The target is a polyhydroxyalkanoic acid system protein from Cellvibrionaceae, possibly a single domain of it. The binder is an antibody Fv, with heavy (HC) and light (LC) chains numbered sequentially as shown.

Target sequence: MKEVRVRRQHQLGQQACLEIADKITDGLINRIGGSKSVDGNTIHYKHISGSKGELVATDSALEINVKLGLLVRSLGKTIEQEINEACDKHLG

Starting design: VH: EVQLVESGGGLVQPGGSLRLSCAASGYNIRFYIVNWVRQAPGKGLEWVGWILQSLSDSTYAADFKRRFTFSLDTSKSTAYLQMNSLRAEDTAVYYCAKLDVEDEDPVSGFDVWGQGTLVTVSS VL: DIQLTQSPSSLSASVGDRVTITCSASQDIGSRLNWYQQKPGKAPKVLIYFASTLESGVPSRFSGSGSGTDFTLTISSLQPEDFATYYCQQGASPIFTFGQGTKVEIK

Predicted starting complex, target first:
């Protein structure tokens, strides 16, 4: 799996969604490392594995796309599960 | 500055075990890919495997996956190579090395190496 | 596993010579090939990564070329400190492999 895509609907509005996306990303950094940058309603994530993530907060959805680094492409299902669990925790 | 120092090599009998250490400074070893590479006397480089502890992911070359195990102690910034059921052909200098990875999953090679530790398997 | 075959296994050359070492991969690896230099009693040192990118601090007489399955390391004017063994290594799969090495001896 070269890419993981997750879209979760919500009724929280963009600003609340962005705050949740930021919390999700900070939790990820604390657990597995990496760095983030924020550009408007989008959070960019980079990891030492070469993986890159993009979390886009909209009024009605959180859209998460992760391109997996070469060495960790076999972990796609595991990473998708982790993303969905984080969304369940923070978005309900 | 990133530094790696191996230790724990020595003389061991066939069938014995040794645990090698790779102490890291200048970065948090939990968040990086640690490789083990060995070199028998007068021979070439042989990749043993890698570990990325933070993703609970590791890969071993086929010859080693039954006898060798990687682990980390993050509180000591140290990676370990546990070697069991050692054979004469395991006699080698063992290196740990840091893998540097760039955008779009290119592997940039092993940019930092330890000095190596010698394991001699002999009766 | 991806096999890498280096050629030649050894060579002798004079200071100032142009030296060429090749590495052939058993399958297409794109540009995911690195070159290392190892001097006796020392750990390997990366010279070139991603087929052609020179590592910081490496002299410009070293260059790399190739993609796909065929790769070349060139030393444009051999110096006395360049006697060493050179290895290629692929990073195109999670299972890494090295070539068997090329020993360069200075006459």
């Amino acid at each position: 799996m070269k890419e993981v895509r997750v879209r979760r609907q919500h009724q929280l509005g963009q600003q609340a969604c962005l705050e949740i996306a930021d919390k999700i990303t900070d939790g990820l950094i604390n657990r597995i490392g990496g760095s983030k940058s924020v550009d408007g309603n989008t959070i960019h994530y980079k990891h030492i594995s070469g993986s890159k993530g993009e979390l886009v907060a909209t009024d009605s959805a959180l859209e998460i796309n992760v391109k997996l680094g070469l060495l960790v492409r076999s972990l796609g299902k595991t990473i998708e599960q982790e993303i969905n669990e984080a969304c369940d925790k923070h978005l309900g | 500055e990133v530094q790696l120092v191996e230790s724990g090599g020595g003389l061991v009998q066939p069938g014995g075990s040794l645990r090698l250490s790779c102490a890291a400074s200048g970065y948090n070893i939990r968040f990086y890919i640690v490789n083990w590479v060995r070199q028998a006397p007068g021979k070439g480089l042989e990749w043993v495997g890698w570990i990325l502890q933070s993703l609970s992911d590791s890969t071993y070359a086929a010859d080693f996956k039954r006898r060798f195990t990687f682990s980390l102690d993050t509180s000591k910034s140290t990676a370990y190579l546990q070697m069991n059921s050692l054979r004469a052909e395991d006699t080698a200098v063992y290196y740990c090395a840091k893998l540097d990875v760039e955008d779009e999953d290119p592997v940039s090679g092993f940019d930092v190496w330890g000095q190596g530790t010698l394991v001699t398997v002999s009766s | 596993d991806i096999q890498l075959t280096q050629s030649p296994s050894s060579l002798s050359a004079s200071v100032g010579d142009r030296v060429t070492i090749t590495c052939s991969a058993s399958q297409d690896i794109g540009s995911r090939l690195n070159w290392y230099q190892q001097k006796p009693g020392k750990a390997p040192k990366v010279l070139i990564y991603f087929a052609s990118t020179l590592e910081s601090g490496v002299p410009s007489r070293f260059s790399g070329s190739g993609s796909g399955t065929d790769f070349t390391l060139t030393i444009s004017s051999l110096q006395p400190e360049d006697f060493a063994t050179y290895y290629c290594q692929q990073g195109a799969s999670p299972i890494f492999t090295f070539g068997q090495g090329t020993k360069v001896e200075i006459k």

The target's site spans a helix ending near I32, a strand-and-loop stretch from K46 to K52, and a hydrophobic loop carrying L70, L71 and L75. Below, binder residues are marked HC or LC, and unmarked residues belong to the target. All structures and binding effects here are computed, not measured.

## HC E104W with LC G91V/S93R

This mutant is predicted to be deleterious. It gives up the salt bridge from HC E104 to K67 and enlarges two LC residues that only graze the leucine loop. The mutant cannot be placed reliably, so its new contacts are unknown. The starting sequence remains the working design.

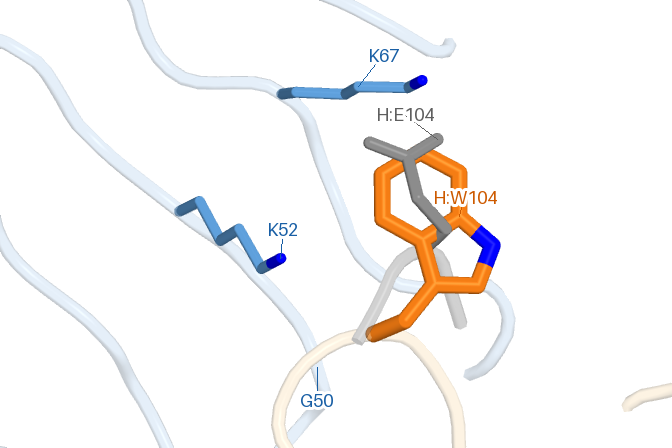
HC E104W near target G50, K52 and K67, with the old side chain gray, the new one orange and target residues blue. Only one of the repeated predictions is pictured each time, with dashes for its possible hydrogen bonds; some don't hold up in repeat predictions, and the text doesn't count them.

## HC S54L/D105V with LC R32Y

Predicted binding is weaker with these three changes. HC S54 originally rests against I32, while HC D105 and LC R32 skim L70. All three become more hydrophobic, but no dependable binding geometry emerges to show which is responsible.

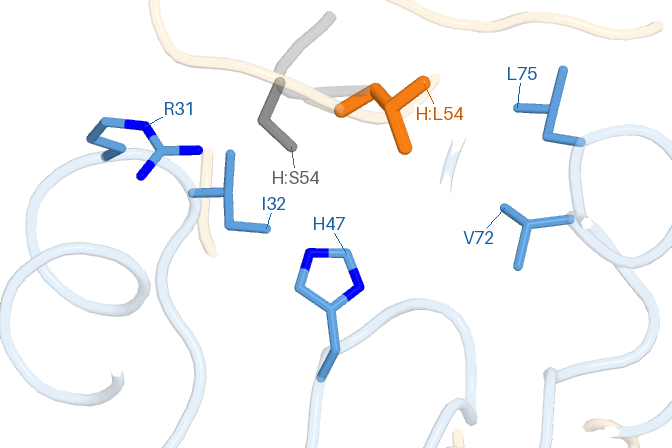
HC S54L with target R31, I32, H47, V72 and L75.

## HC S54A/D103S with LC F96Y

This combination is expected to be a weaker binder. It removes the HC D103 salt bridge to K46, takes a hydroxyl from beside I32 and adds one to the ring touching L71. The lost charge pair could matter, though the mutant's placement is too uncertain to tell.

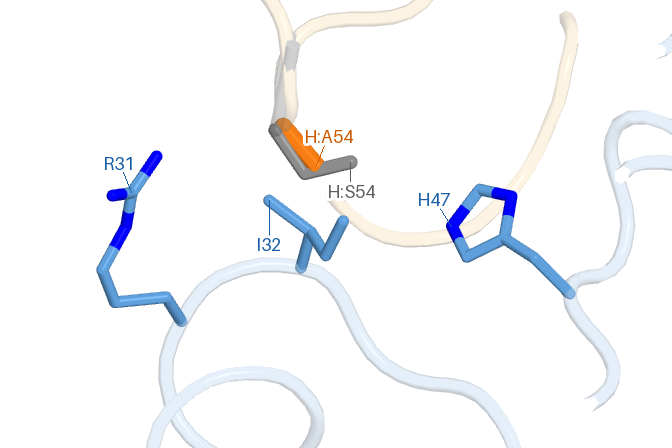
HC S54A beside target R31, I32 and H47.

## HC L55N/D57G/E102T

The modelled interface deteriorates. In CDR-H2, HC L55 lies against I32, H47 and L75, and HC D57 also meets L75; HC E102 has no lasting partner. The new contacts are unresolved, but a polar asparagine and a glycine plausibly cover this largely nonpolar patch less well.

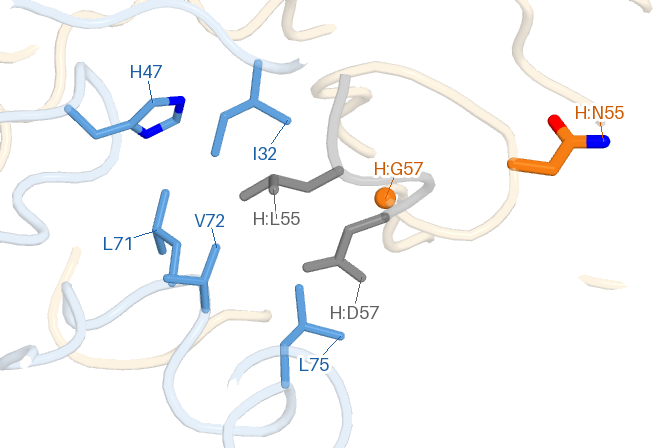
HC L55N/D57G overlaid on the working design's pose, with target I32, H47, L71, V72 and L75.

## HC P106E/V107P

Moving the proline one step along CDR-H3 is predicted to be neutral. Neither original residue holds a steady contact. The new HC P107 reaches L70 while HC E106 stays unengaged, and the pair is not adopted.

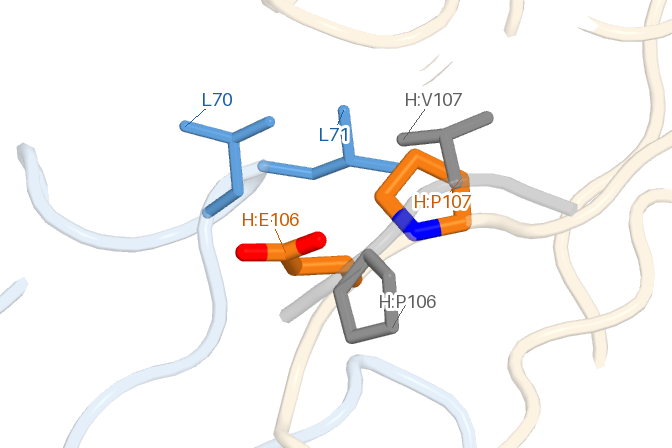
HC P106E/V107P near target L70 and L71.

## HC D57H/E104G/P106E/V107P

This set is predicted to be beneficial, and it becomes the working design. HC H57 keeps the L75 contact, HC P107 sits against L71 and HC E106 brushes L70. HC G104 loses the K67 salt bridge and only grazes K52, while HC V101 lets go of S49.

Since the proline shift alone is neutral, the gain probably involves HC D57H, HC E104G or both, perhaps in concert with that shift. Histidine may suit a leucine neighbor better than a carboxylate does, and glycine may let CDR-H3 bend more freely.

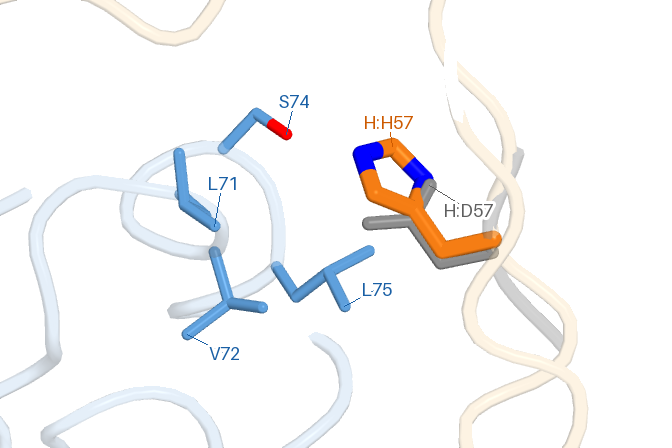
HC D57H with target L71, V72, S74 and L75.

## HC L52N/G104L with LC S93N

Predicted binding is much weaker. The replaced residues make only light contact: HC L52 around H47 to S49 and V72, HC G104 with K52, and LC S93 with L70 and L71. The mutant has no trustworthy placement. Both bulky replacements tried at HC 104 occur in poorer mutants, which suggests limited room or a need for flexibility, though neither is tested alone.

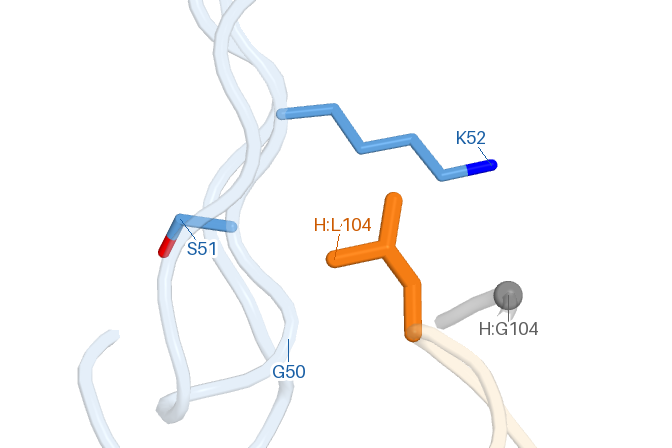
HC G104L overlaid on the working design's pose, beside target G50, S51 and K52.

## HC L52Y with LC S93V

These changes are predicted to be deleterious. Where leucine only skims the surface, HC Y52 hydrogen-bonds to H47 and presses against H47 and I48. LC V93 still grazes L70 but no longer L71. The contacts look richer overall and do not explain the result.

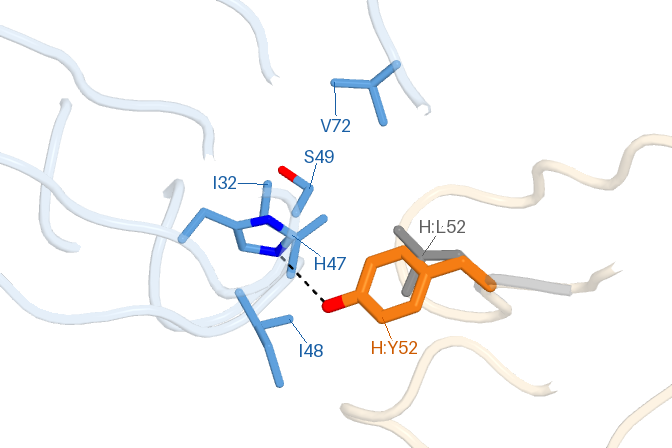
HC L52Y among target I32, H47, I48, S49 and V72.

## HC F31S/S54W

This pair is predicted to be neutral and is not kept. In CDR-H1, HC S31 abandons the phenylalanine's contacts with I32 and G33. HC W54 keeps I32 and extends to H47, V72 and I79, while HC L55 loses I32 and H47. HC H57 gains a hydrogen bond to the L71 backbone, and HC V101 shifts from I48 to S49 and G50. The added aromatic ring may offset the removed one.

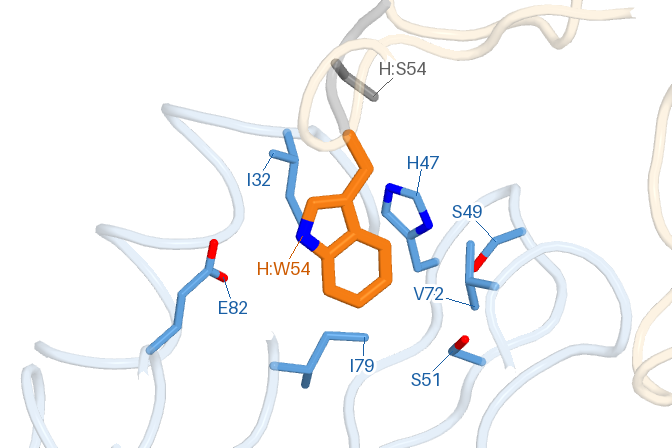
HC S54W with target residues including I32, H47, V72 and I79.

## HC F31M/L99M with LC F96S

The mutant is expected to be a weaker binder. HC M99 moves into firmer contact with L71, but LC S96 loses that residue, and HC M31 no longer covers I32 and G33. One added methionine contact seems insufficient to replace two aromatic rings.

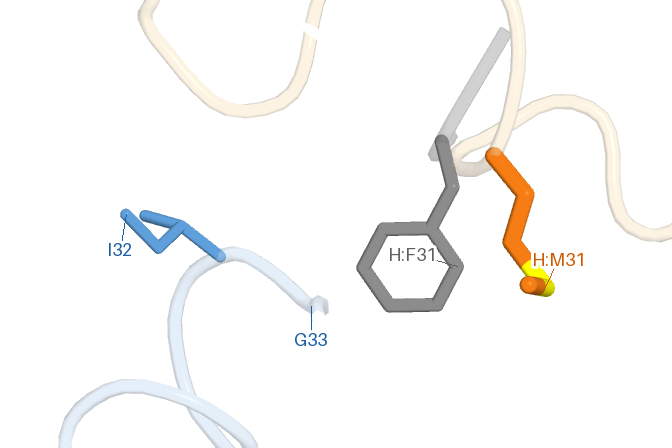
HC F31M beside target I32 and G33.

## HC L55R/L99F

The modelled interface deteriorates sharply. In the working design, HC L55 nestles against I32 and H47, and HC L99 just reaches L71. A charge on the first patch or crowding at the second could be responsible, but the mutant's geometry is too uncertain to decide.

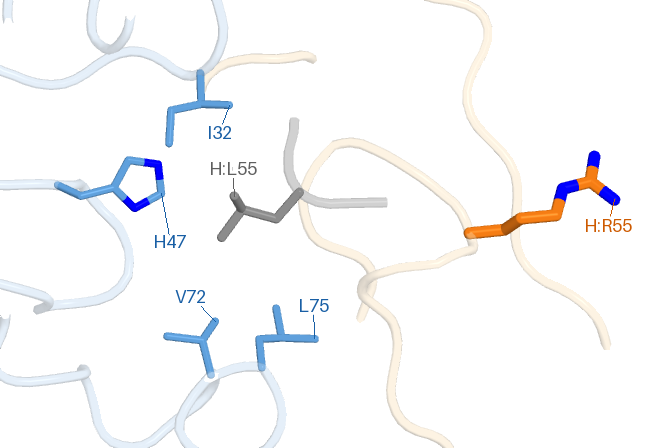
HC L55R overlaid on the working design's pose, with target I32, H47, V72 and L75.

## LC G30S/S93T

Predicted binding is essentially unchanged, so the working design stands. LC 30 lacks a steady partner either way, and LC T93 skims L70 and L71 as serine does. A salt bridge appears between HC D105 and K46 without evident benefit.

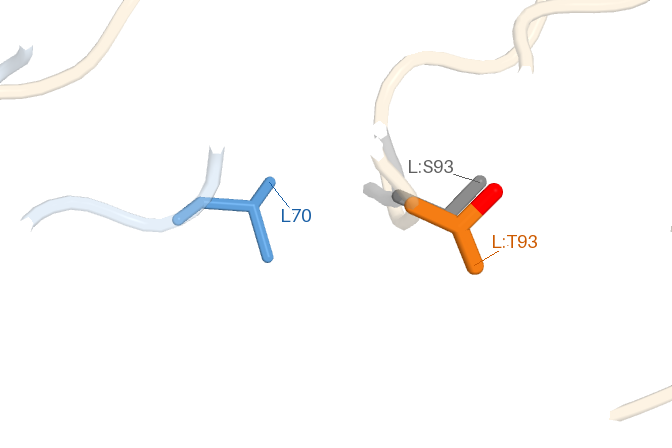
LC S93T near target L70.

## HC F31L with LC A92F/S93F

This mutant is predicted to be strongly deleterious. It removes the ring that covers I32 and G33 and puts two large rings in CDR-L3, where small residues lightly touch the leucine loop. Crowding is plausible, although no reliable bound arrangement is available to check.

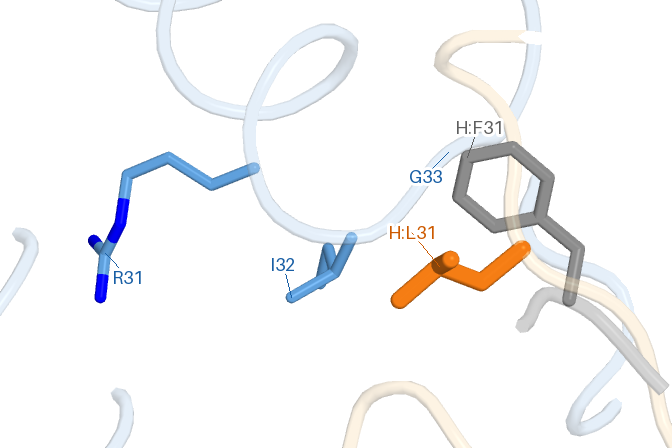
HC F31L with target R31, I32 and G33.

## HC V101S/D105E

The modelled interface improves, and both changes carry forward. HC S101 keeps valine's contact with I48. HC E105 trades the aspartate's K52 salt bridge for glancing contacts from I48 to G50. The clearest gain is at the unchanged HC D103, which now lies against G34 and hydrogen-bonds to the side chain and backbone of S35. The pair may therefore work by repositioning CDR-H3.

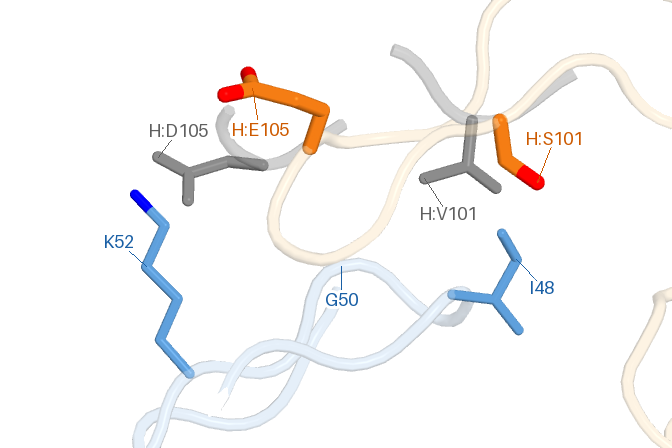
HC V101S/D105E near target I48, G50 and K52.

## HC S58T/D100R with LC G91T

Predicted binding is stronger, and all three changes join the working design. Neither HC position steadily touches the target before or after, and LC T91 adds only a faint contact with L71 to the one with L70.

Elsewhere, HC E105 forms a backbone-to-backbone hydrogen bond with G50 and HC P107 settles against S49. HC W50 loses L71, and HC D103 loses H47 and its bond to the S35 backbone. The benefit looks indirect, perhaps through loop shape, and cannot be assigned to one change.

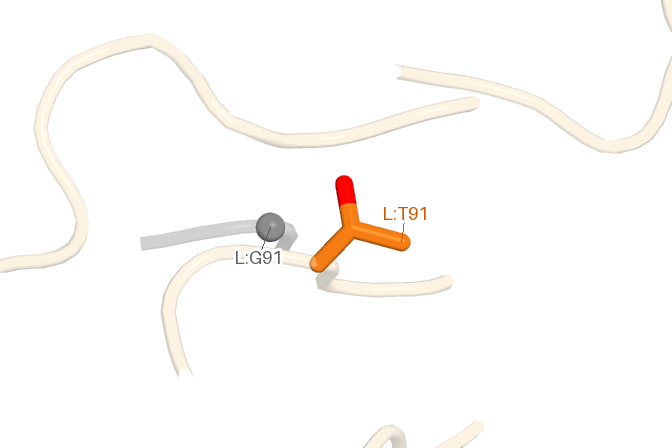
LC G91T, with no target residue close enough to be drawn.

## HC L52Y/S101T/E102I

This trio is expected to give a weaker binder. HC Y52 replaces a faint I48 contact with packing against H47 and I48, plus hydrogen bonds to H47 and the I32 backbone. HC T101 retains I48, and HC 102 remains marginal. HC W50 regains L71 and HC D103 regains H47, but HC Y32 loses I48 and HC E106 loses its hydrogen bond to the L70 backbone.

Both mutants containing HC L52Y fare worse despite its extra contacts. The tyrosine may carry a cost in fit, though other changes accompany it each time.

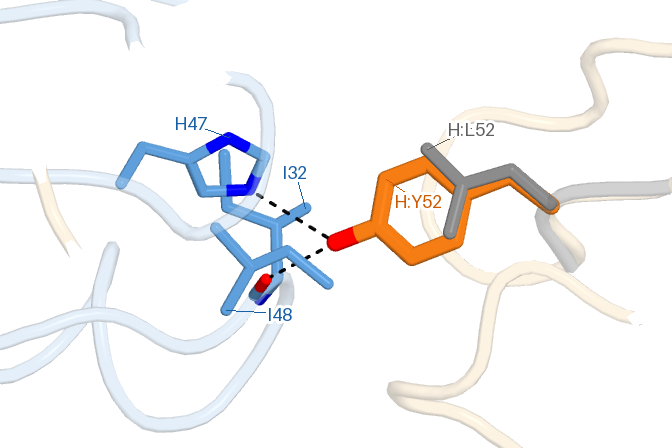
HC L52Y beside target I32, H47 and I48.

## HC D103P with LC S52D

These changes are predicted to be neutral and are not adopted. HC P103 keeps K46 and adds I48, but loses G34 and the S35 hydrogen bond. LC 52 has no steady contact in either form. Nonpolar packing may compensate for the lost polar interaction.

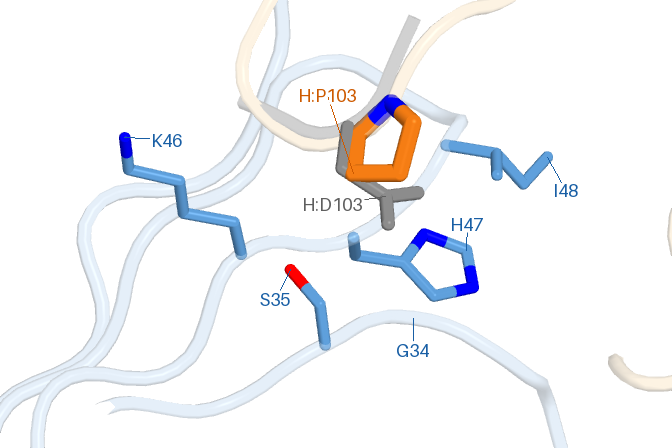
HC D103P with target G34, S35, K46, H47 and I48.

## What the predictions favor

The best design carries HC D57H/S58T/D100R/V101S/E104G/D105E/P106E/V107P and LC G91T. It is expected to be a much stronger binder than the start, with moderate confidence in its modelled interface.

Final design: VH: EVQLVESGGGLVQPGGSLRLSCAASGYNIRFYIVNWVRQAPGKGLEWVGWILQSLSHTTYAADFKRRFTFSLDTSKSTAYLQMNSLRAEDTAVYYCAKLRSEDGEEPSGFDVWGQGTLVTVSS VL: DIQLTQSPSSLSASVGDRVTITCSASQDIGSRLNWYQQKPGKAPKVLIYFASTLESGVPSRFSGSGSGTDFTLTISSLQPEDFATYYCQQTASPIFTFGQGTKVEIK

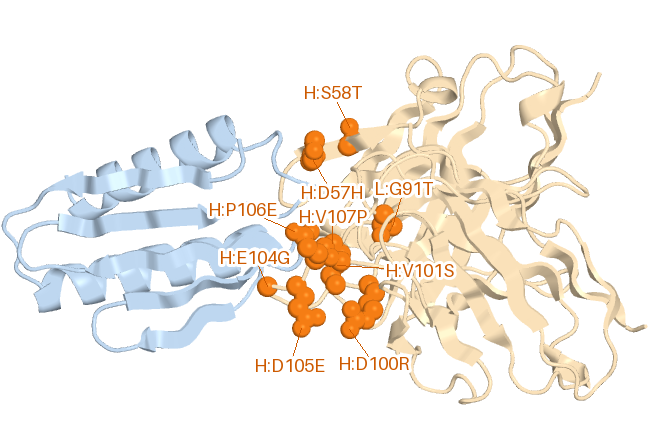
The final complex, with the target pale blue, the binder pale orange and side chains that differ from the start as orange spheres.

The predictions favor nonpolar cover on two patches. Aromatic HC F31, small HC S54, aliphatic HC L55 and the ring of HC H57 cover I32 and L75. LC P94 and aromatic LC F96 hold L71, with LC R32 against L70.

Along the strand-and-loop stretch, they favor a CDR-H3 that fits the target's backbone. HC G104 and HC E105 make backbone-to-backbone hydrogen bonds with H47 and G50, and HC E106 bonds to the backbone of nearby L70. HC P107 meets S49, while HC S101 joins CDR-H1's HC Y32 at I48. HC 103 accepts aspartate or proline, and the starting salt bridges appear dispensable.

Because every mutant combines changes, the cautions are tentative. The predictions disfavor bulk at HC 104 or LC 92 and 93, polar or charged residues at HC 55, tyrosine at HC 52, and removal of the interface phenylalanines without compensating packing. Loop fit appears to matter more here than simply adding contacts.